Researcher: The starting design is an 80-residue helical minibinder, and its target is the ribonuclease VapC from Actinomycetes.

Target: MIVVDTGPLVALADADDAHHTACARWYDSVHPRNLVIPAPVIAEACHLIGTRCGAQVEAAFLDALAAGQLGTVTGVMPDDIERMAHLVRQYASLPLGGTDACVVAIAERWQAKQVATVDRRHFSVVRPNHVPAFELLPYDL

Starting binder: MSELEKLLESSDDEIFKEAIEELIEMIESEEITTYDEAEEFIKEFVKEHSDSLSAEEEKNIENLLFYILLVFRRRRLRRQ

Computed backbone of the complex, before any changes:
Amino acid sequence: MIVVDTGPLVALADADDAHHTACARWYDSVHPRNLVIPAPVIAEACHLIGTRCGAQVEAAFLDALAAGQLGTVTGVMPDDIERMAHLVRQYASLPLGGTDACVVAIAERWQAKQVATVDRRHFSVVRPNHVPAFELLPYDL
Amino acid sequence: MSELEKLLESSDDEIFKEAIEELIEMIESEEITTYDEAEEFIKEFVKEHSDSLSAEEEKNIENLLFYILLVFRRRRLRRQ
Repeated sequence: MIVVDTGPLVALADADDAHHTACARWYDSVHPRNLVIPAPVIAEACHLIGTRCGAQVEAAFLDALAAGQLGTVTGVMPDDIERMAHLVRQYASLPLGGTDACVVAIAERWQAKQVATVDRRHFSVVRPNHVPAFELLPYDL
Repeated sequence: MSELEKLLESSDDEIFKEAIEELIEMIESEEITTYDEAEEFIKEFVKEHSDSLSAEEEKNIENLLFYILLVFRRRRLRRQ
């Protein structure tokens, strides 16, 4: 299981994104059944895609999510929110934002060893509860 | 394909519509079968029309790559 952060989703949709080609090739190499998308990531991705690419591309992104083409959407449980608060406090100097903390909490609950992100600095520093460190995808940014 | 067809029907931009029409035709005829082939087509199309395209119009055409990615991924998943 791979938990998907905002960056790769925006990169897929926006051809001008610096990581577009790498994320498109990575997406082609995985099966959507192995991808988990936290609900807060969707809100953040929609904002950036809509702002950068317009409503038509944002709508296409949502259609793909609804069809399961980008992975399984998962909600946030109360225990995840409690964990997110601890992570934000623990990594305040980074800082670790609430959406990134959600990715970590979801990865812990799903026992996911892998995170898809274009922000390797934040996720390379974070030490989750279930593994010593995340394996970050795509490998070659 | 229906996402590209919907986009074609909702657009008033003639060069953008031409790009979509050519993409649909080339995908249906299997002249384009991979994302990399679609990317090459898009690059050539933009280059051929460069005198007629604004930066915004180029971005809109380049963002068709997202629709193409979804089309080819859906086809591969259905064949499994």

How does the binder sit?

Modeller: The complexes are modelled, so every structure and outcome here is a prediction rather than a measurement. The binder's fourth helix lies across the target, with Phe66, Leu69 and Leu70 against a largely nonpolar patch that includes target Leu12, Ala13, Tyr27, Ala60, Phe61 and Ala64. At one end, binder Lys59 pairs with target Asp14 and Asp16. At the other, binder Arg73, Arg76 and Leu77 meet the target from Tyr27 to Pro32. The third helix adds contacts around target His20 and Arg25.

Researcher: Each mutant is compared with the parent, the best binder so far. What does E39Y do? Binder Glu39 only grazes target Thr21.

Modeller: Predicted binding is greatly improved, and this mutant becomes the parent. Tyr39 merely brushes target His20, so its own contacts don't explain the gain. A shift in seating may contribute, since binder Asn63 now hydrogen-bonds to the backbone of target Cys53 and rests on Val57.

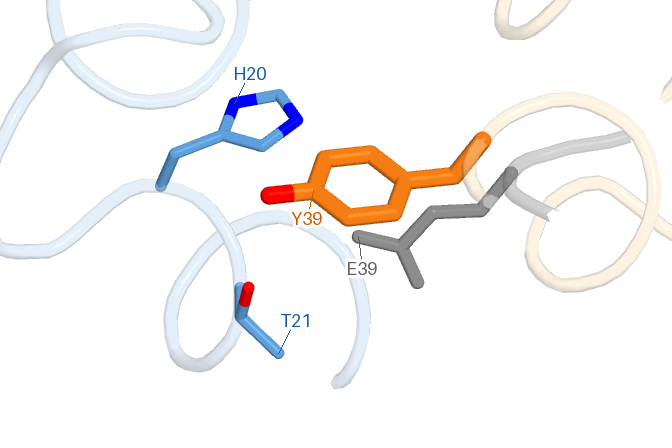
E39Y near target His20 and Thr21, with the old side chain gray, the new one orange and target residues blue. Only one of the repeated predictions is pictured each time, with dashes for its possible hydrogen bonds; the description keeps to bonds found in a majority of the models.

Researcher: What about D36E, K59M and L69I? Asp36 skims target Arg25, Lys59 pairs with target Asp14 and Asp16 and leans on Cys53, and Leu69 touches target Leu12.

Modeller: The set is predicted to be very harmful. Glu36 forms a salt bridge with target Arg25 and Ile69 keeps the Leu12 contact, but neutral Met59 cannot pair with the aspartates. That loss is a plausible cause, though the mutations aren't separated.

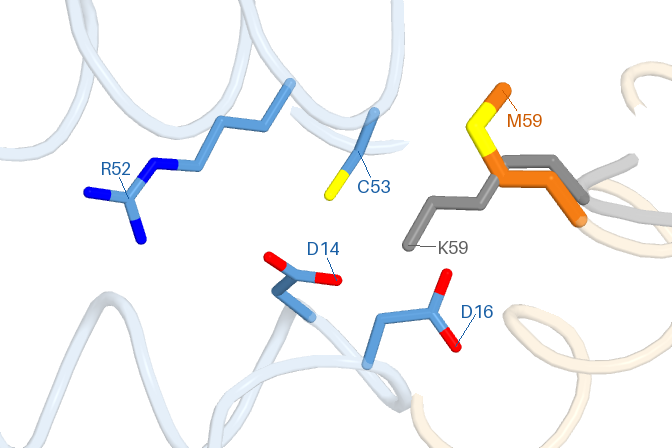
K59M beside target Asp14, Asp16, Arg52 and Cys53.

Researcher: And L7G, K59E and R73M? Leu7 grazes target Gln56, Lys59 holds the same aspartates, and Arg73 hydrogen-bonds to the backbone of target Tyr27 and Gln69.

Modeller: This mutant is far inferior by the score. Gly7 loses contact, Glu59 loses the salt bridges, and Met73 lies against the target without the hydrogen bonds. Removing polar attachments at both ends of the helix probably hurts.

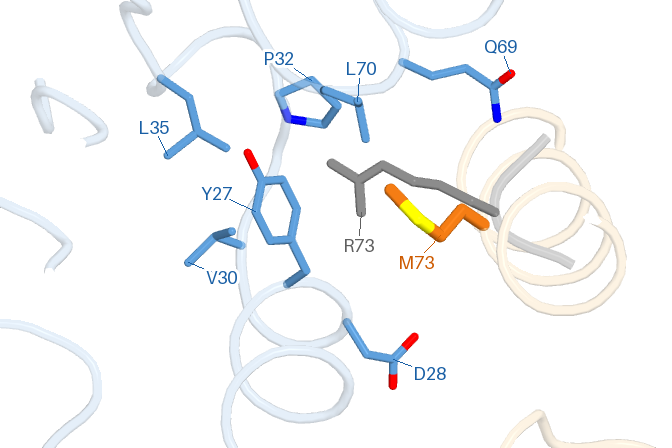
R73M among target Tyr27, Val30, Gln69 and Leu70.

Researcher: Binder Glu62 sits near the like charge of target Asp16. What happens with E62D?

Modeller: Predicted binding is sharply reduced. Asp62 still faces target Asp16, and binder Asn63 leaves target Cys53 and Val57 for the backbone of Ala15. The shorter side chain keeps the repulsion and may unsettle the helix, but the contacts don't fully account for so large a drop.

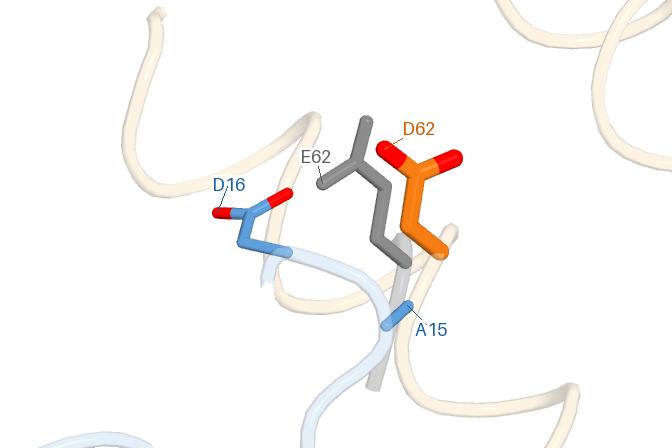
E62D next to target Ala15 and Asp16.

Researcher: In the parent, Lys43 also forms a salt bridge with target Asp16. How does K43S fare?

Modeller: It is predicted to be strongly harmful. Ser43 makes no lasting contact, and binder Asn63 again slips off target Cys53 and Val57. This single mutation suggests that positive charge near the acidic loop helps seat the binder.

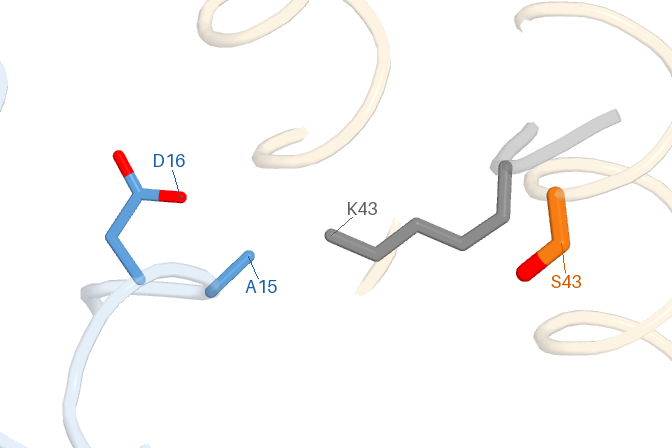
K43S near target Ala15 and Asp16.

Researcher: Consider Y39H, F66L, L70W and L77F. Tyr39 brushes target His20 and Phe66 covers the patch around target Leu12 and Phe61. Leu70 meets target Ala64 and Gln69, and Leu77 rests on target His31 and Pro32.

Modeller: Predicted binding is much reduced, and no reliable placement emerges. Tryptophan may be too bulky against target Ala64, but without trustworthy contacts that is a guess.

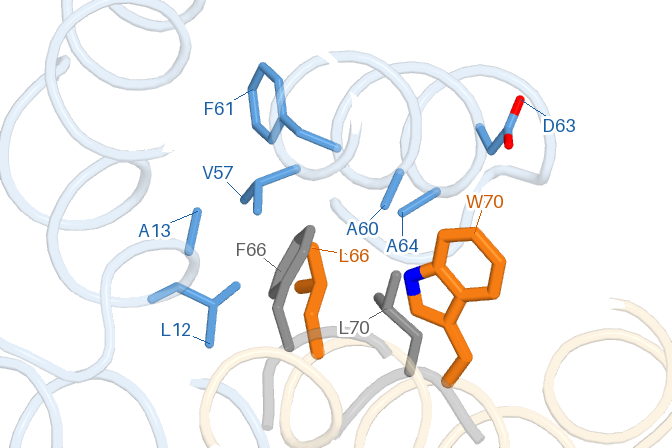
F66L and L70W with target Leu12, Ala60, Phe61 and Ala64.

Researcher: How about T34E, E62K and L69F? Thr34 has no steady contact, Glu62 faces target Asp16, and Leu69 touches target Leu12.

Modeller: The mutant is superior by the score, and all three mutations carry forward. Lys62 turns a repulsion into a salt bridge with target Asp16. The broad ring of Phe69 keeps target Leu12 and also reaches Ala24, Tyr27 and Asp28. Either could supply the gain, while Glu34 stays off the target.

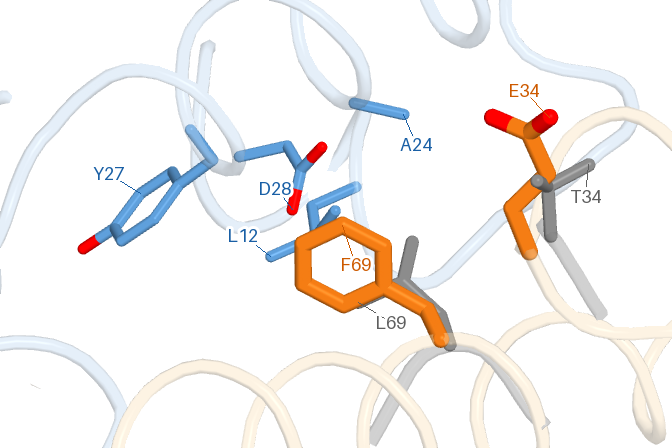
L69F and T34E, with target Leu12, Ala24, Tyr27 and Asp28.

Researcher: The binder's terminal Gln80 lightly touches target His31. What does Q80A do?

Modeller: Predicted binding is essentially unchanged, so the parent stays. Ala80 loses that touch, which apparently contributes little.

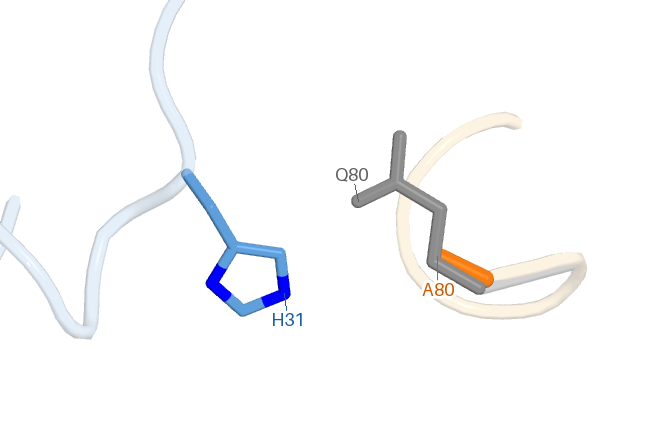
Q80A near target His31.

Researcher: Take N63L, F66Y, L77K and Q80L. Asn63 bonds to the backbone of target Cys53, Phe66 covers the nonpolar patch, Leu77 lies on target His31 and Pro32, and Gln80 grazes that histidine.

Modeller: Together they are predicted to be harmful. Leu63 meets target Gln56 and Val57 but cannot make the hydrogen bond, and binder Lys59 loses its salt bridges. Tyr66 keeps the phenylalanine's contacts, Lys77 keeps only target Pro32, and Leu80 settles on His31. The added packing seems not to repay the lost polar contacts.

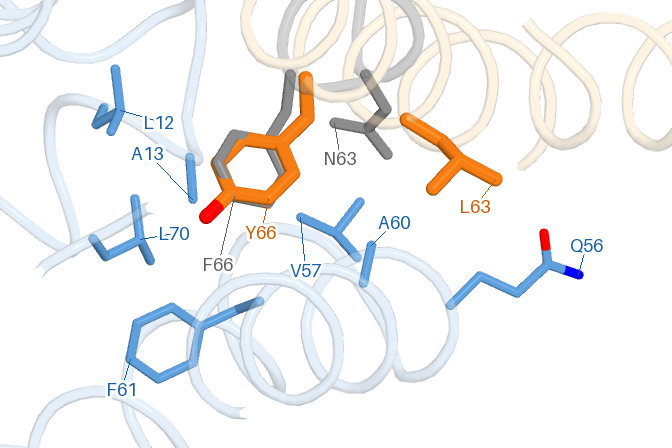
F66Y and N63L against target Leu12, Gln56, Val57 and Phe61.

Researcher: What of L7N, F66Y, L70R and R73L? Leu7 skims target Gln56, Phe66 and Leu70 sit on the nonpolar patch, and Arg73 bonds to the backbone of target Tyr27, Val30 and Gln69.

Modeller: That mutant is far inferior by the score, and its position on the target is uncertain. It puts a charge at a nonpolar site and removes a hydrogen-bond donor from a polar one, either of which could be responsible.

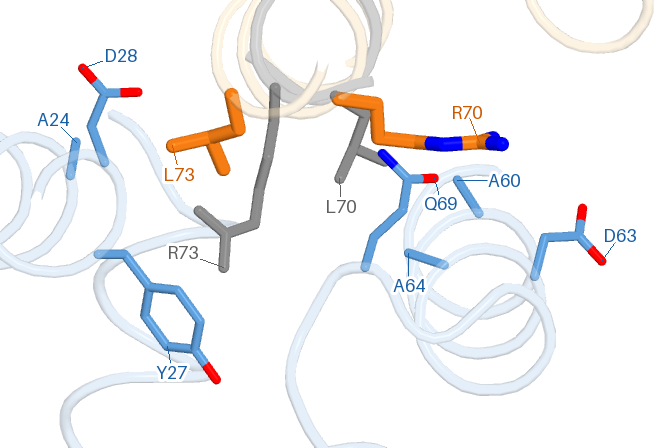
R73L and L70R laid onto the parent's pose, near target Tyr27, Asp28, Ala64 and Gln69.

Researcher: And F66I alone? Phe66 touches target Leu12, Ala13, Ala60 and Phe61.

Modeller: It is predicted to be harmless, with no clear gain, so Phe66 stays. Ile66 covers less, resting on target Val57 and Ala60. In this parent the ring appears dispensable when a branched nonpolar side chain replaces it.

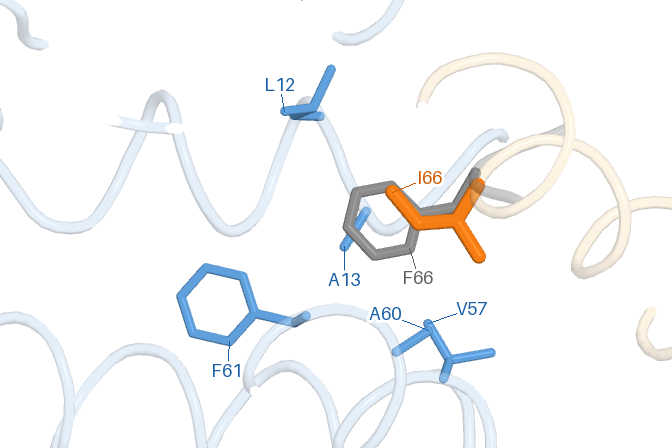
F66I over target Leu12, Val57, Ala60 and Phe61.

Researcher: What happens with K59E, L77S and Q80I? Lys59 pairs with target Asp14 and Asp16, Leu77 covers target His31 and Pro32, and Gln80 brushes that histidine.

Modeller: Predicted binding is heavily reduced. Glu59 sets a negative charge beside target Asp16, and Ser77 loses contact, although Ile80 lies on target His31. Charge reversal is a likely culprit, consistent with the earlier mutants lacking Lys59, though each has other mutations too.

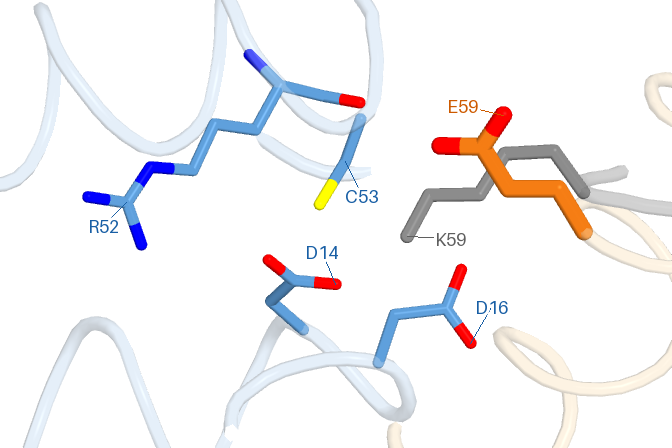
K59E beside target Asp14, Asp16, Arg52 and Cys53.

Researcher: How do Y39I, F66Y and L77M compare? Tyr39 skims target His20 and Thr21, Phe66 sits on the nonpolar patch, and Leu77 meets target His31 and Pro32.

Modeller: The combination is inferior by the score. Ile39 loses contact, Tyr66 still covers the patch, and Met77 trades target His31 for Gln69. Binder Asn63 leaves target Cys53 and Val57. Losing Tyr39 may undo the earlier seating, or the hydroxyl of Tyr66 may suit its nonpolar surroundings poorly.

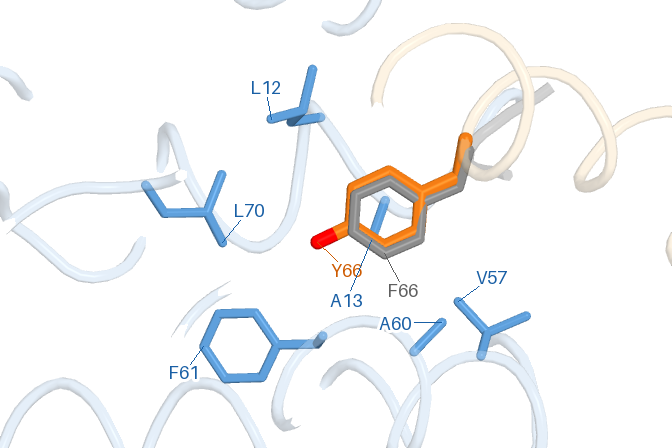
F66Y against target Leu12, Ala13, Val57, Ala60 and Phe61.

Researcher: Arg73 bonds to the backbone of target Tyr27, Val30 and Gln69. What does R73K do?

Modeller: Predicted binding is about the same, and the parent is kept. Lys73 bonds to the backbone of target Tyr27, Asp28 and Val30. Either long, positive donor seems able to satisfy the carbonyls here.

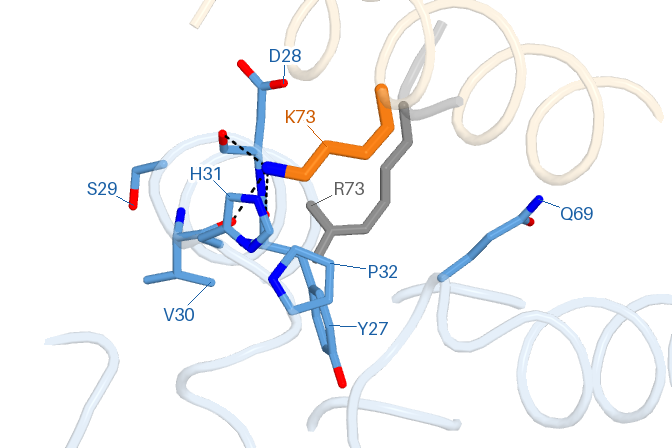
R73K near target Tyr27, Asp28, Val30 and Gln69.

Researcher: And L7V, F66G and R73M? Leu7 grazes target Gln56, Phe66 covers the patch, and Arg73 makes those backbone bonds.

Modeller: They are predicted to be very harmful, leaving no dependable pose. Glycine removes the nonpolar side chain and tends to weaken helices, while methionine cannot replace arginine's hydrogen bonds. Both could contribute.

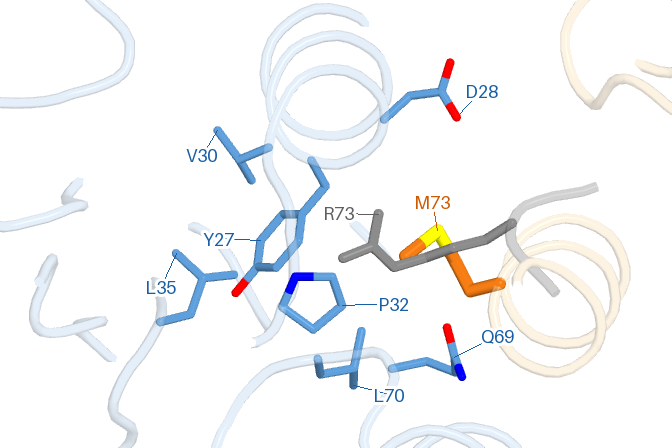
R73M with target Tyr27, Asp28, Val30 and Gln69.

Researcher: What about I32L, Y39L, Y67D and R74E? Ile32 is off the target and Tyr39 brushes target His20 and Thr21. Tyr67 bonds to the backbone of target Gln56 and lies on Ala60, and Arg74 skims target Gln69.

Modeller: Predicted binding is reduced. Leu39 rests on target His20, Asp67 hardly reaches Ala60, and Leu32 and Glu74 make no steady contact. A short, charged side chain at 67 probably covers this surface poorly, though it isn't tested alone.

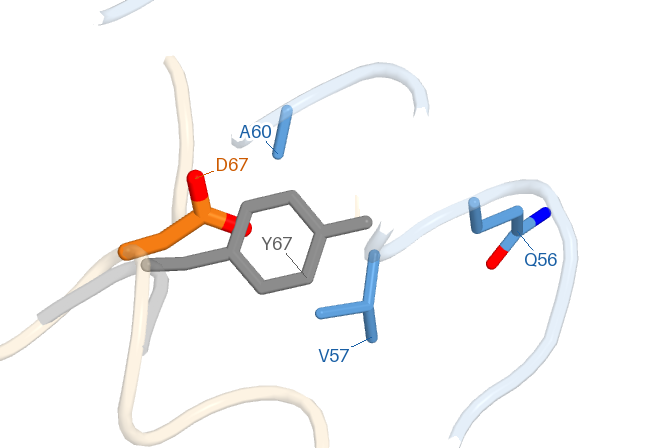
Y67D beside target Gln56, Val57 and Ala60.

Researcher: Binder Phe16, Glu22, Ile27 and Glu57 have no steady target contacts. How do F16E, E22R, I27V and E57Q fare?

Modeller: They are predicted to be harmless, and the parent stays. The replacements also remain off the target, which probably explains it. That doesn't establish that the binder would fold equally well.

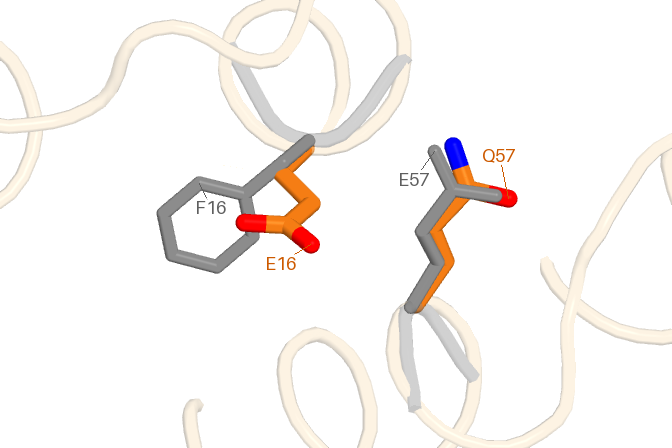
F16E and E57Q, with no target residue close enough to be drawn.

Researcher: Consider D51G, Y67F, R74A and R76K. Asp51 is off the target, Tyr67 meets target Gln56 and Ala60, Arg74 grazes target Gln69, and Arg76 pairs with target Asp28.

Modeller: Predicted binding is improved, and this becomes the parent. Phe67 gives up the hydrogen bond but lies across target Gln56, Val57 and Ala60, and binder Leu70 now reaches Ala60 too. Lys76 keeps the salt bridge and also bonds to the backbone of target Asp28. Gly51 and Ala74 make little or no contact. Closer nonpolar packing may help, despite binder Glu3 nearing the like charge of target Asp63, but no mutation can be singled out.

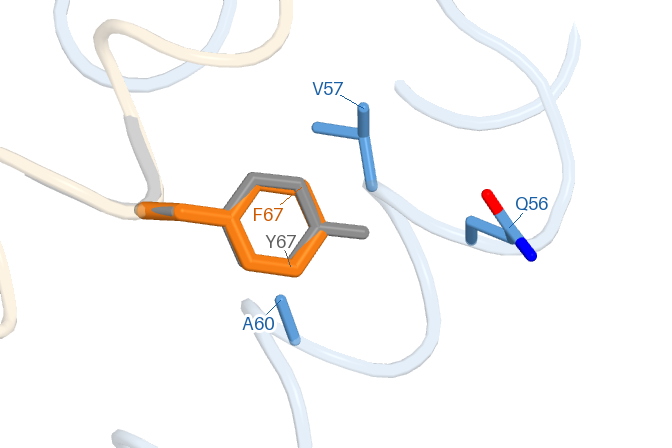
Y67F against target Gln56, Val57 and Ala60.

Researcher: And D36G, F67M and F69M? Asp36 skims target Arg25, Phe67 lies on target Gln56, Val57 and Ala60, and Phe69 spans target Leu12, Ala24, Tyr27 and Asp28.

Modeller: The mutant is far inferior by the score and is dropped. Gly36 loses contact, Met67 only brushes target Ala60, and Met69 keeps just Leu12. Flexible methionines seem to cover these surfaces less well than flat rings, and glycine may also loosen the third helix.

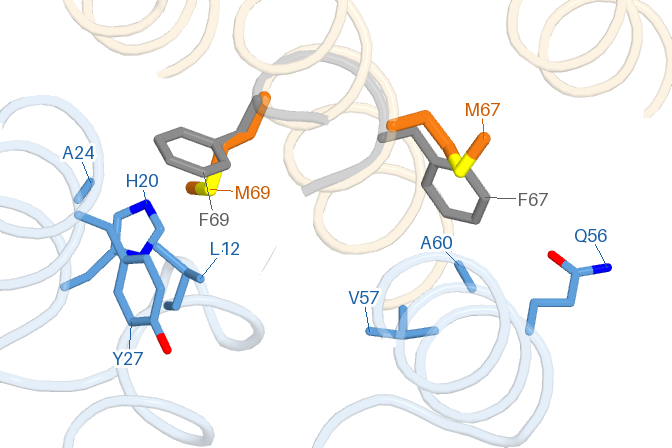
F69M and F67M with target Leu12, Ala24, Tyr27, Val57 and Ala60.

Researcher: Which design is best overall?

Modeller: The one carrying T34E, E39Y, D51G, E62K, Y67F, L69F, R74A and R76K. It is far superior to the start by the score, and its interface is predicted with confidence.

Final binder: MSELEKLLESSDDEIFKEAIEELIEMIESEEITEYDEAYEFIKEFVKEHSGSLSAEEEKNIKNLLFFIFLVFRARKLRRQ

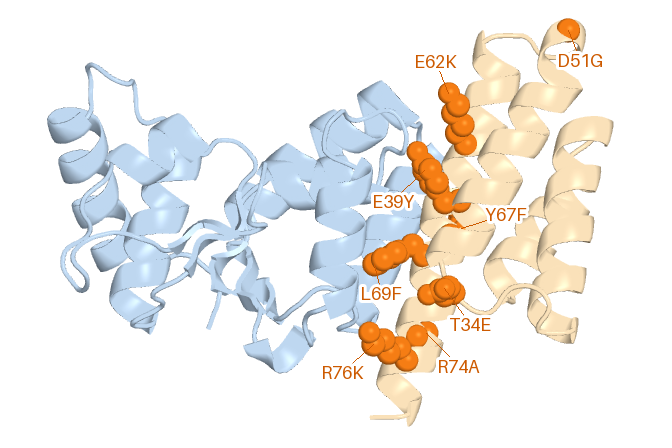
The whole final complex, with the target pale blue, the binder pale orange and side chains that differ from the start as orange spheres.

Researcher: What does this target want from a binder?

Modeller: The predictions favor a helix with a nonpolar middle and positive charge at both ends of its contact face. In the middle, binder Phe66, Phe67, Phe69 and Leu70 cover the surface around target Leu12, Tyr27, Val57 and Ala60, with isoleucine tolerated at 66. At one end, lysines at binder positions 43, 59 and 62 suit the loop bearing target Asp14 and Asp16, and binder Asn63 bonds to the backbone of target Cys53. At the other, the predictions favor arginine or lysine at 73 for the target's backbone carbonyls, a positive residue at 76 for target Asp28, and leucine at 77 over target His31 and Pro32. Tyrosine is favored at 39, though its contacts don't show why.

They argue against acidic residues facing target Asp16, stripping away those lysines or the donor at 73, and putting charge or glycine in the nonpolar middle. Much of this rests on grouped mutations, so the overall pattern is firmer than the case for most single positions.